Researcher: The binder covers a mostly helical, largely hydrophobic surface of a short-chain-enoyl-CoA hydratase from Bacillota. It is an 85-residue minibinder.

Target: MGCSAMYKYIQTKEDNGLAWIILNRPEIYNAFNDEMMEEIAQVLKTLEKEPGVKVIVFKGEGKAFASGADIESLKKMTPYDALFPKMQELYQQIYNFPKPTIAAINGYALGGGLELAISCDIRICAPNARFGLPECKLGVIPGAGGTQRLVRILGEAKVKELVFLGEFINAEQALNLGLVSAVVEKSELDQQVEQYAGQIMQRGPLALRLAKMAINLSEDISLNTGLFIENLAQSFIFGTEDKKEGVNAFLEKRLADFNGK

Starting binder: PSAETKAFNKLLKIRLEILKEIEDEAGDDEDAKENLNYLREIFVQQLKVLKERGFKKPVKEFMEEQYDKMGIAEEFKKMIKEALA

Predicted starting complex, target first:
Amino acid sequence: MGCSAMYKYIQTKEDNGLAWIILNRPEIYNAFNDEMMEEIAQVLKTLEKEPGVKVIVFKGEGKAFASGADIESLKKMTPYDALFPKMQELYQQIYNFPKPTIAAINGYALGGGLELAISCDIRICAPNARFGLPECKLGVIPGAGGTQRLVRILGEAKVKELVFLGEFINAEQALNLGLVSAVVEKSELDQQVEQYAGQIMQRGPLALRLAKMAINLSEDISLNTGLFIENLAQSFIFGTEDKKEGVNAFLEKRLADFNGK
Amino acid sequence: PSAETKAFNKLLKIRLEILKEIEDEAGDDEDAKENLNYLREIFVQQLKVLKERGFKKPVKEFMEEQYDKMGIAEEFKKMIKEALA
């Protein structure tokens, strides 16, 4: 097991290319404050530069994955703060992170917690997981991407149901709607994450980095521009050592040994 | 800037970051330096494609913003400037 830094609101560990960021305010369902968000941002900056780290995993300690901004933080926020939203900025950092990210949803993923989960590339959950955007009960909106990223996953109609009616969806519904890739027993959640991470690590990291960028941009631009972006990205990839290794390994019927070059 | 310009700039930035990471790992390894130069040439040829398709001005402006931010090597900077001339 790798070493973890001393953090107040999260725990970290690294093992075999997988870096875990474990949300650690279980007594309040892993609600976020400013310090917790700064700790996550700092860890991500460090992990980005570590060549041995291939995949990032978010998980919650206790009964919840995460529940969003804590009430004390929300009480202090002004209209000006909403123009420069720290949580949304952090989630954009995760969305654009150059390495694949997995949300291991061990329980409740509500409000900003669901918004964190949909900022990750892949989501899996336990059977007791529940998903919702209940912010309007407090007279505010989902402010960290829920009105945007969740719509791109579930469609407008379902998101309006979650937001307007305050309904939660369960793990089986989340699977059927495409919000999560798998539902596994809570005791098997880490093992499933490790299996997915292993599959990811068999892919070329530069190819994954560029494919993620192209996929994430697709909804913002015309199809013709998106295909041109894809052409430019692929043309660059064709010049890499990893492309040569990937093709050679395939022809030689062995696993590729990618080095990110 | 338009959505298209932002998308091109994102791809430019990611490729510059990849090239910087390769440069930092290369040190004095001549094979690694040759790989880096090959990828730099591919990058520069793609800038010429963007220029020919009418994106010279926004690409040139974006690259000028990146020179200091990313610590772009003087040799590479010269290649970029020649491509966008």

Modeller: Every structure and binding outcome here is computed from modelled complexes, and none is measured. The binder's first two helices lie across target residues Met213, Leu217, Phe228, Ile229, Leu232 and Phe236. The target's charged Arg209, Glu241 and Lys261 also meet the binder.

Researcher: Would p.Phe8Glu make the binder better?

Modeller: Probably not; predicted binding is worse. Binder Phe8, in helix 1, packs against target Phe228 and Ile229. Glutamate keeps only Ile229, which the neighbouring binder Ala7 stops touching. Trading an aromatic ring for a charge probably suits this greasy patch poorly.

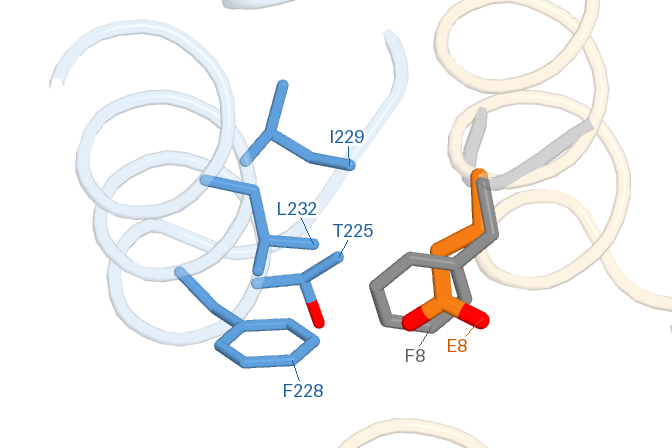
Binder p.Phe8Glu near target Thr225, Phe228, Ile229 and Leu232, with the old side chain gray, the new one orange and target residues blue. Dashes in these pictures mark polar contacts in a single prediction; only those that persist from model to model count as bonds in the text.

Researcher: Does p.Phe8Trp improve complementarity with the target?

Modeller: No, modelled binding worsens greatly. Tryptophan keeps target Phe228 and Ile229 and adds Leu232, but binder Ala7 loses Ile229 and binder Leu50 loses Phe228. The double ring may be too bulky to sit here without disturbing its neighbours.

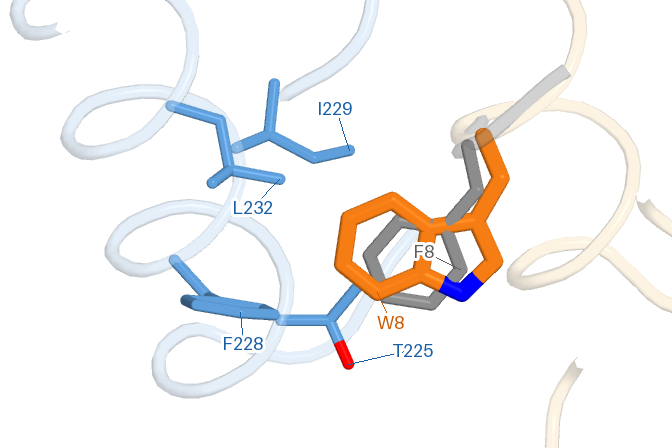
Binder p.Phe8Trp beside target Thr225, Phe228, Ile229 and Leu232.

Researcher: For binding, is p.Glu17Lys one to keep or toss?

Modeller: Either; predicted binding is about the same, so the starting design remains the incumbent, our best so far. Binder Glu17, in helix 1, forms a salt bridge with target Arg209, whereas lysine only grazes it. That bridge seems dispensable, perhaps because binder Glu21 also pairs with Arg209.

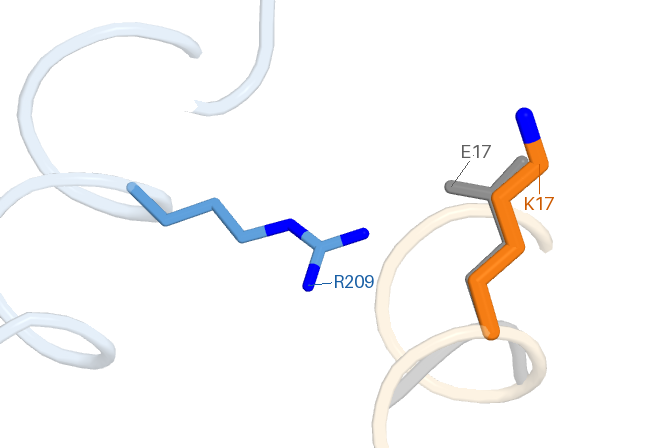
Binder p.Glu17Lys beside target Arg209.

Researcher: Is the p.Leu19Met variant a better binder than the incumbent?

Modeller: Yes, it is predicted to be better, and it becomes the incumbent. Both side chains pack from helix 1 against target Phe236. Elsewhere, binder Asn35 gains a hydrogen bond to target Glu241, while binder Ala7 loses target Ile229. Flexible, unbranched methionine may fit the aromatic ring more comfortably, though the contacts alone don't settle it.

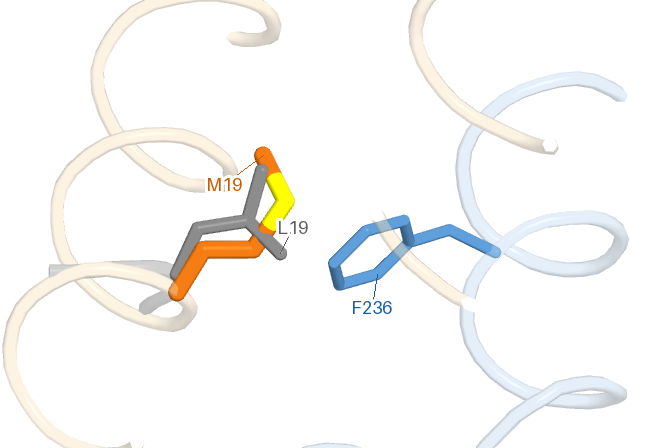
Binder p.Leu19Met beside target Phe236.

Researcher: What happens to affinity when p.Asn35Lys is introduced?

Modeller: Predicted affinity rises, and the substitution is carried forward with Met19. Binder Asn35, in helix 2, packs against target Glu241 and hydrogen-bonds to it. Lysine keeps the packing and makes a salt bridge instead, so the gain plausibly comes from pairing opposite charges.

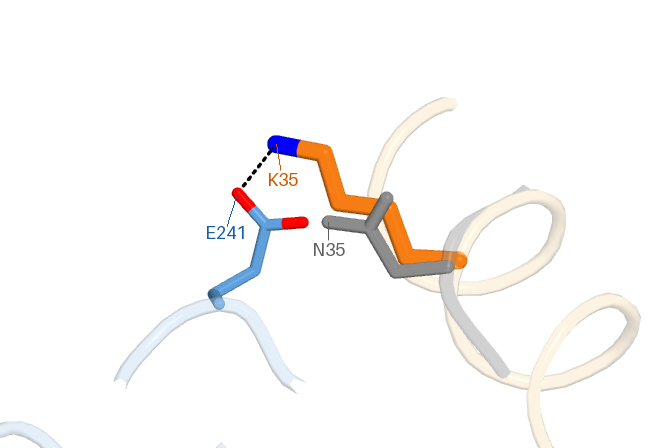
Binder p.Asn35Lys beside target Glu241.

Researcher: Would p.Phe8Tyr make the binder better?

Modeller: Probably not; the prediction looks unchanged, so Phe8 stays. In the incumbent it touches target Phe228, Ile229 and Leu232, and tyrosine does likewise. Binder Leu50 loses Phe228, as it does with tryptophan, so that loss alone cannot explain tryptophan's penalty. A single aromatic ring seems to be the size that fits.

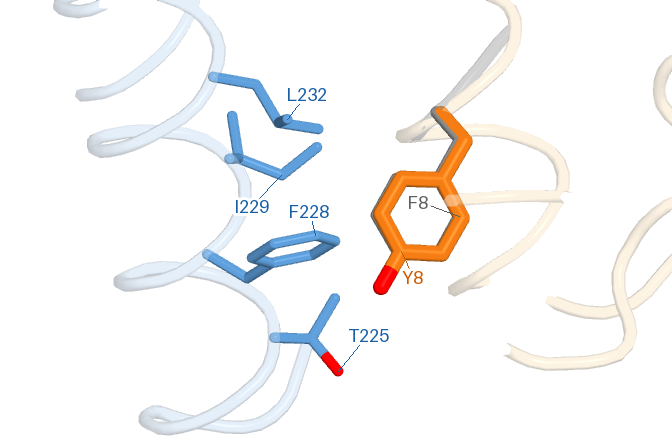
Binder p.Phe8Tyr beside target Thr225, Phe228, Ile229 and Leu232.

Researcher: Does p.Lys10Arg improve the fit at the interface?

Modeller: No, computed binding is essentially unchanged, and Lys10 stays. This helix 1 lysine hydrogen-bonds to target Asn96 and lies against Met213 and Leu217. Arginine keeps the hydrogen bond but packs against Asn96 in place of the two hydrophobic residues, apparently an even trade.

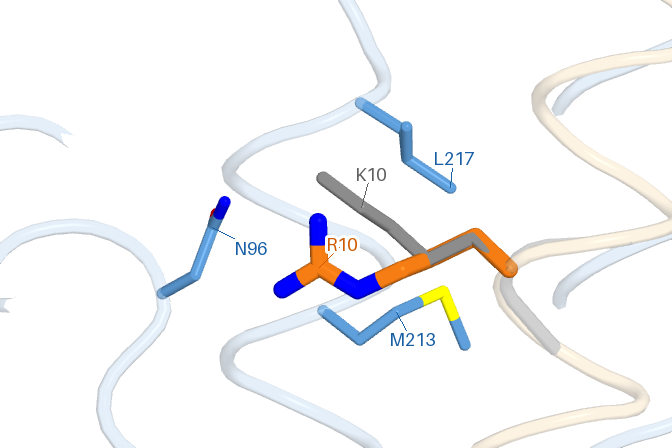
Binder p.Lys10Arg beside target Asn96, Met213 and Leu217.

Researcher: Keep or toss p.Leu39Phe?

Modeller: Toss; predicted binding is far worse. Binder Leu39, in helix 2, nestles against target Phe236, Gly239 and Thr240. With phenylalanine, the complex has no reliable modelled arrangement, so there are no new contacts to interpret. A rigid ring may be too large for a spot so close to the target's backbone.

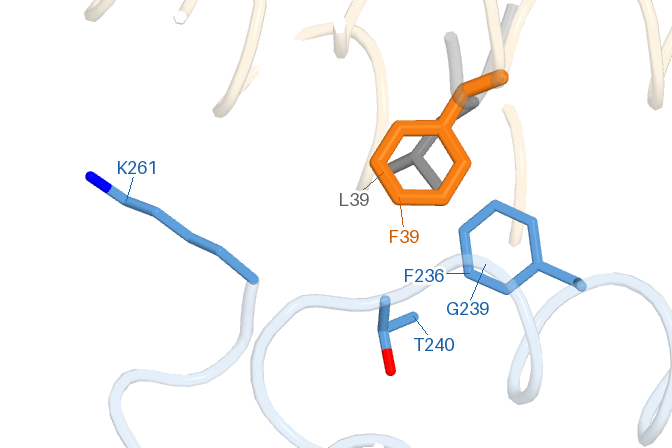
Binder p.Leu39Phe with target Phe236, Gly239, Thr240 and Lys261.

Researcher: Does the p.Met19Thr variant bind better than the incumbent?

Modeller: No, it is expected to be a much poorer binder. Threonine still touches target Phe236, while binder Phe8 gains target Thr225 and binder Leu50 loses target Phe228. Those shifts hardly explain so large a drop. Being short, polar and branched near the backbone, threonine may cover the ring less well and weaken helix 1.

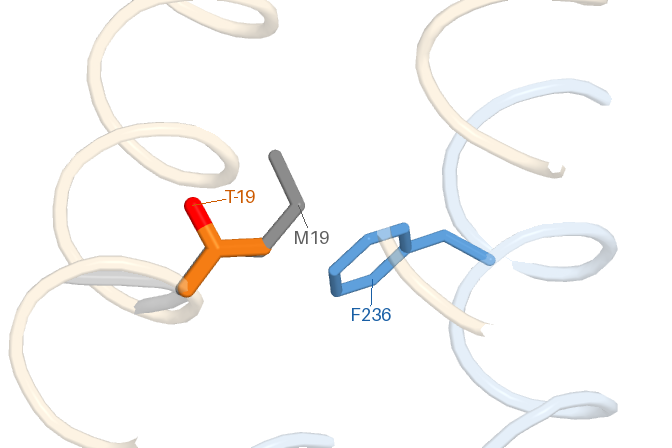
Binder p.Met19Thr beside target Phe236.

Researcher: What does p.Arg15Met do to affinity?

Modeller: Predicted affinity rises, and Met15 joins Met19 and Lys35 in the incumbent. Arginine and methionine both pack from helix 1 against target Phe236, but methionine brings no charge to that hydrophobic surface, which may be the advantage. The gain comes even though binder Gln46 loses its hydrogen bond to target Ser235.

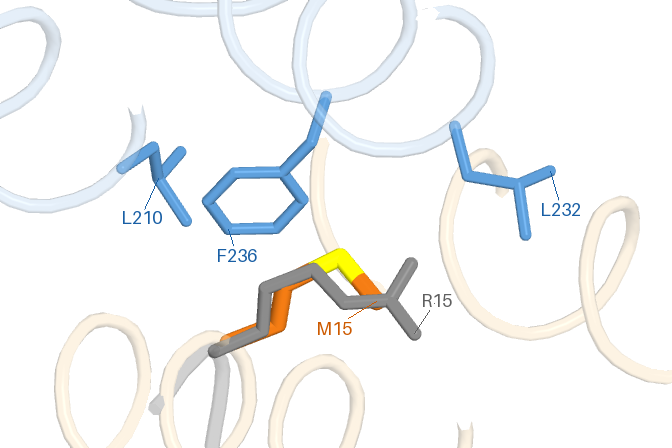
Binder p.Arg15Met beside target Leu210, Leu232 and Phe236.

Researcher: Would p.Met19His make the binder better?

Modeller: Probably not; it looks worse in the prediction. Methionine rests on target Phe236, whereas histidine finds no lasting contact with the target. Binder Ile18 picks up target Leu210, evidently without compensating. Together with leucine and threonine, this suggests that position 19 prefers a long, flexible, nonpolar side chain.

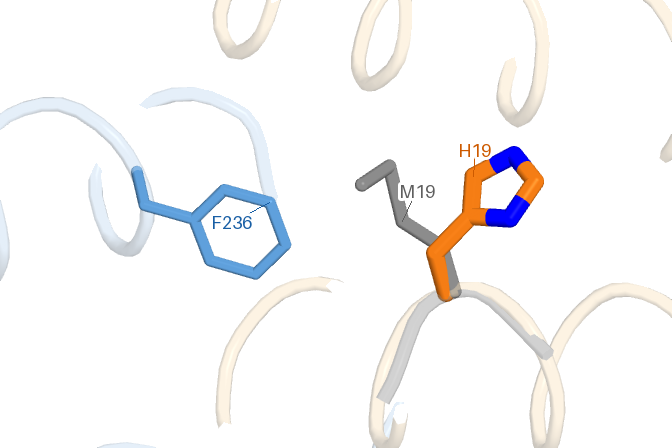
Binder p.Met19His beside target Phe236.

Researcher: Does p.Glu17Pro improve complementarity?

Modeller: No, modelled binding worsens sharply. The salt bridge to target Arg209 goes, and proline makes no stable contact. Along helix 1, binder Glu4, Leu11 and Ile18 lose contacts with target Thr225, Ile229 and Arg209, respectively. Binder Glu21 gains a salt bridge to target Lys261, and binder Leu50 reaches target Leu232. Since lysine gives up the Arg209 bridge harmlessly, the likelier cause is proline distorting the helix, as it lacks a backbone hydrogen-bond donor.

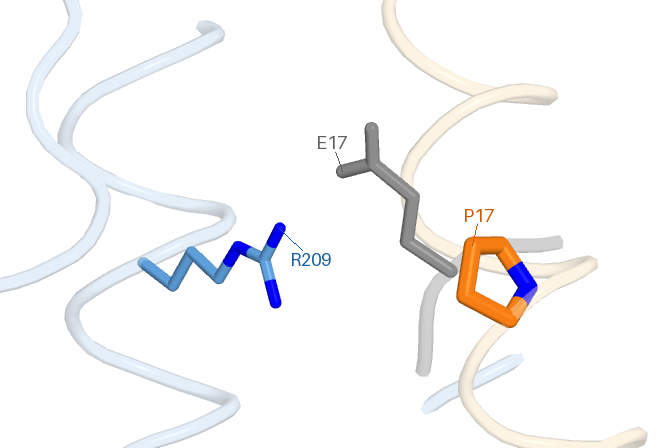
Binder p.Glu17Pro beside target Arg209.

Researcher: And p.Gln46Leu: keep or toss?

Modeller: Either; predicted binding barely differs, so Gln46 stays. From helix 2, it packs against target Leu232 and hydrogen-bonds to that residue's backbone. Leucine keeps the packing but cannot make the bond, and binder Leu50 now touches Leu232 too. The extra hydrophobic contact may offset the lost polar one.

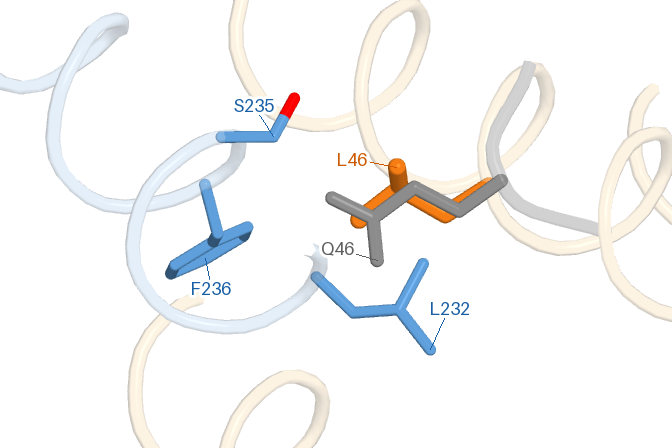
Binder p.Gln46Leu beside target Leu232, Ser235 and Phe236.

Researcher: Is the p.Tyr38Gln variant better than the incumbent?

Modeller: No, they are predicted to be on par, and Tyr38 stays. This helix 2 tyrosine leans on target Gly239. Glutamine holds no consistent contact, while binder Phe8 gains target Thr225. The ring's contact with glycine appears to contribute little.

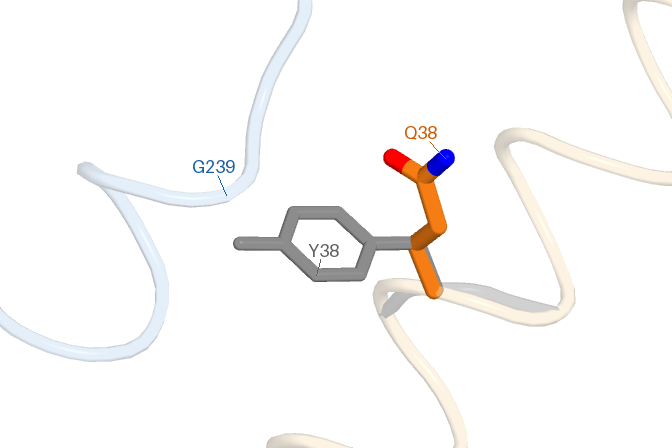
Binder p.Tyr38Gln beside target Gly239.

Researcher: Which design comes out best overall?

Modeller: The one carrying p.Arg15Met/p.Leu19Met/p.Asn35Lys. It is predicted to bind far better than the starting design, with a confidently modelled interface.

Final binder: PSAETKAFNKLLKIMLEIMKEIEDEAGDDEDAKEKLNYLREIFVQQLKVLKERGFKKPVKEFMEEQYDKMGIAEEFKKMIKEALA

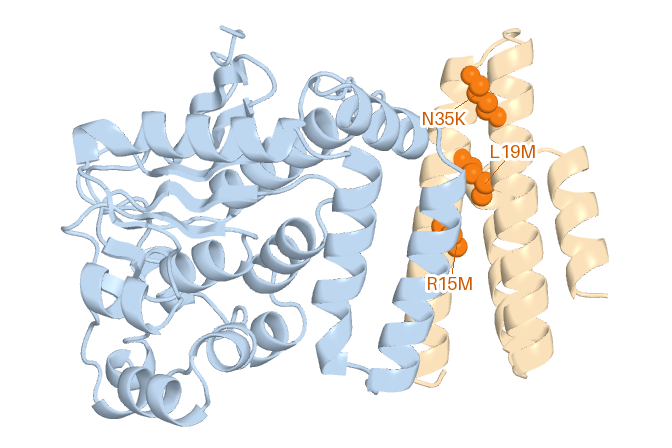
The final complex, with the target pale blue, the binder pale orange and the side chains that differ from the start as orange spheres.

Researcher: What does this target want from a binder?

Modeller: The predictions favor well-fitted nonpolar side chains around target Phe236: methionine at binder positions 15 and 19, and leucine at 39. They favor a single aromatic ring at binder position 8, against target Phe228, Ile229 and Leu232, and lysine at 35, opposite target Glu241. Binder Leu11, Ile14 and Ile18 also line the hydrophobic interface, though no variant tests them. Binder positions 10, 17, 38 and 46 each tolerate an alternative without gaining from it.

The predictions argue against glutamate or tryptophan at binder position 8, phenylalanine at 39, the polar threonine or histidine at 19, and proline at 17, in the middle of helix 1.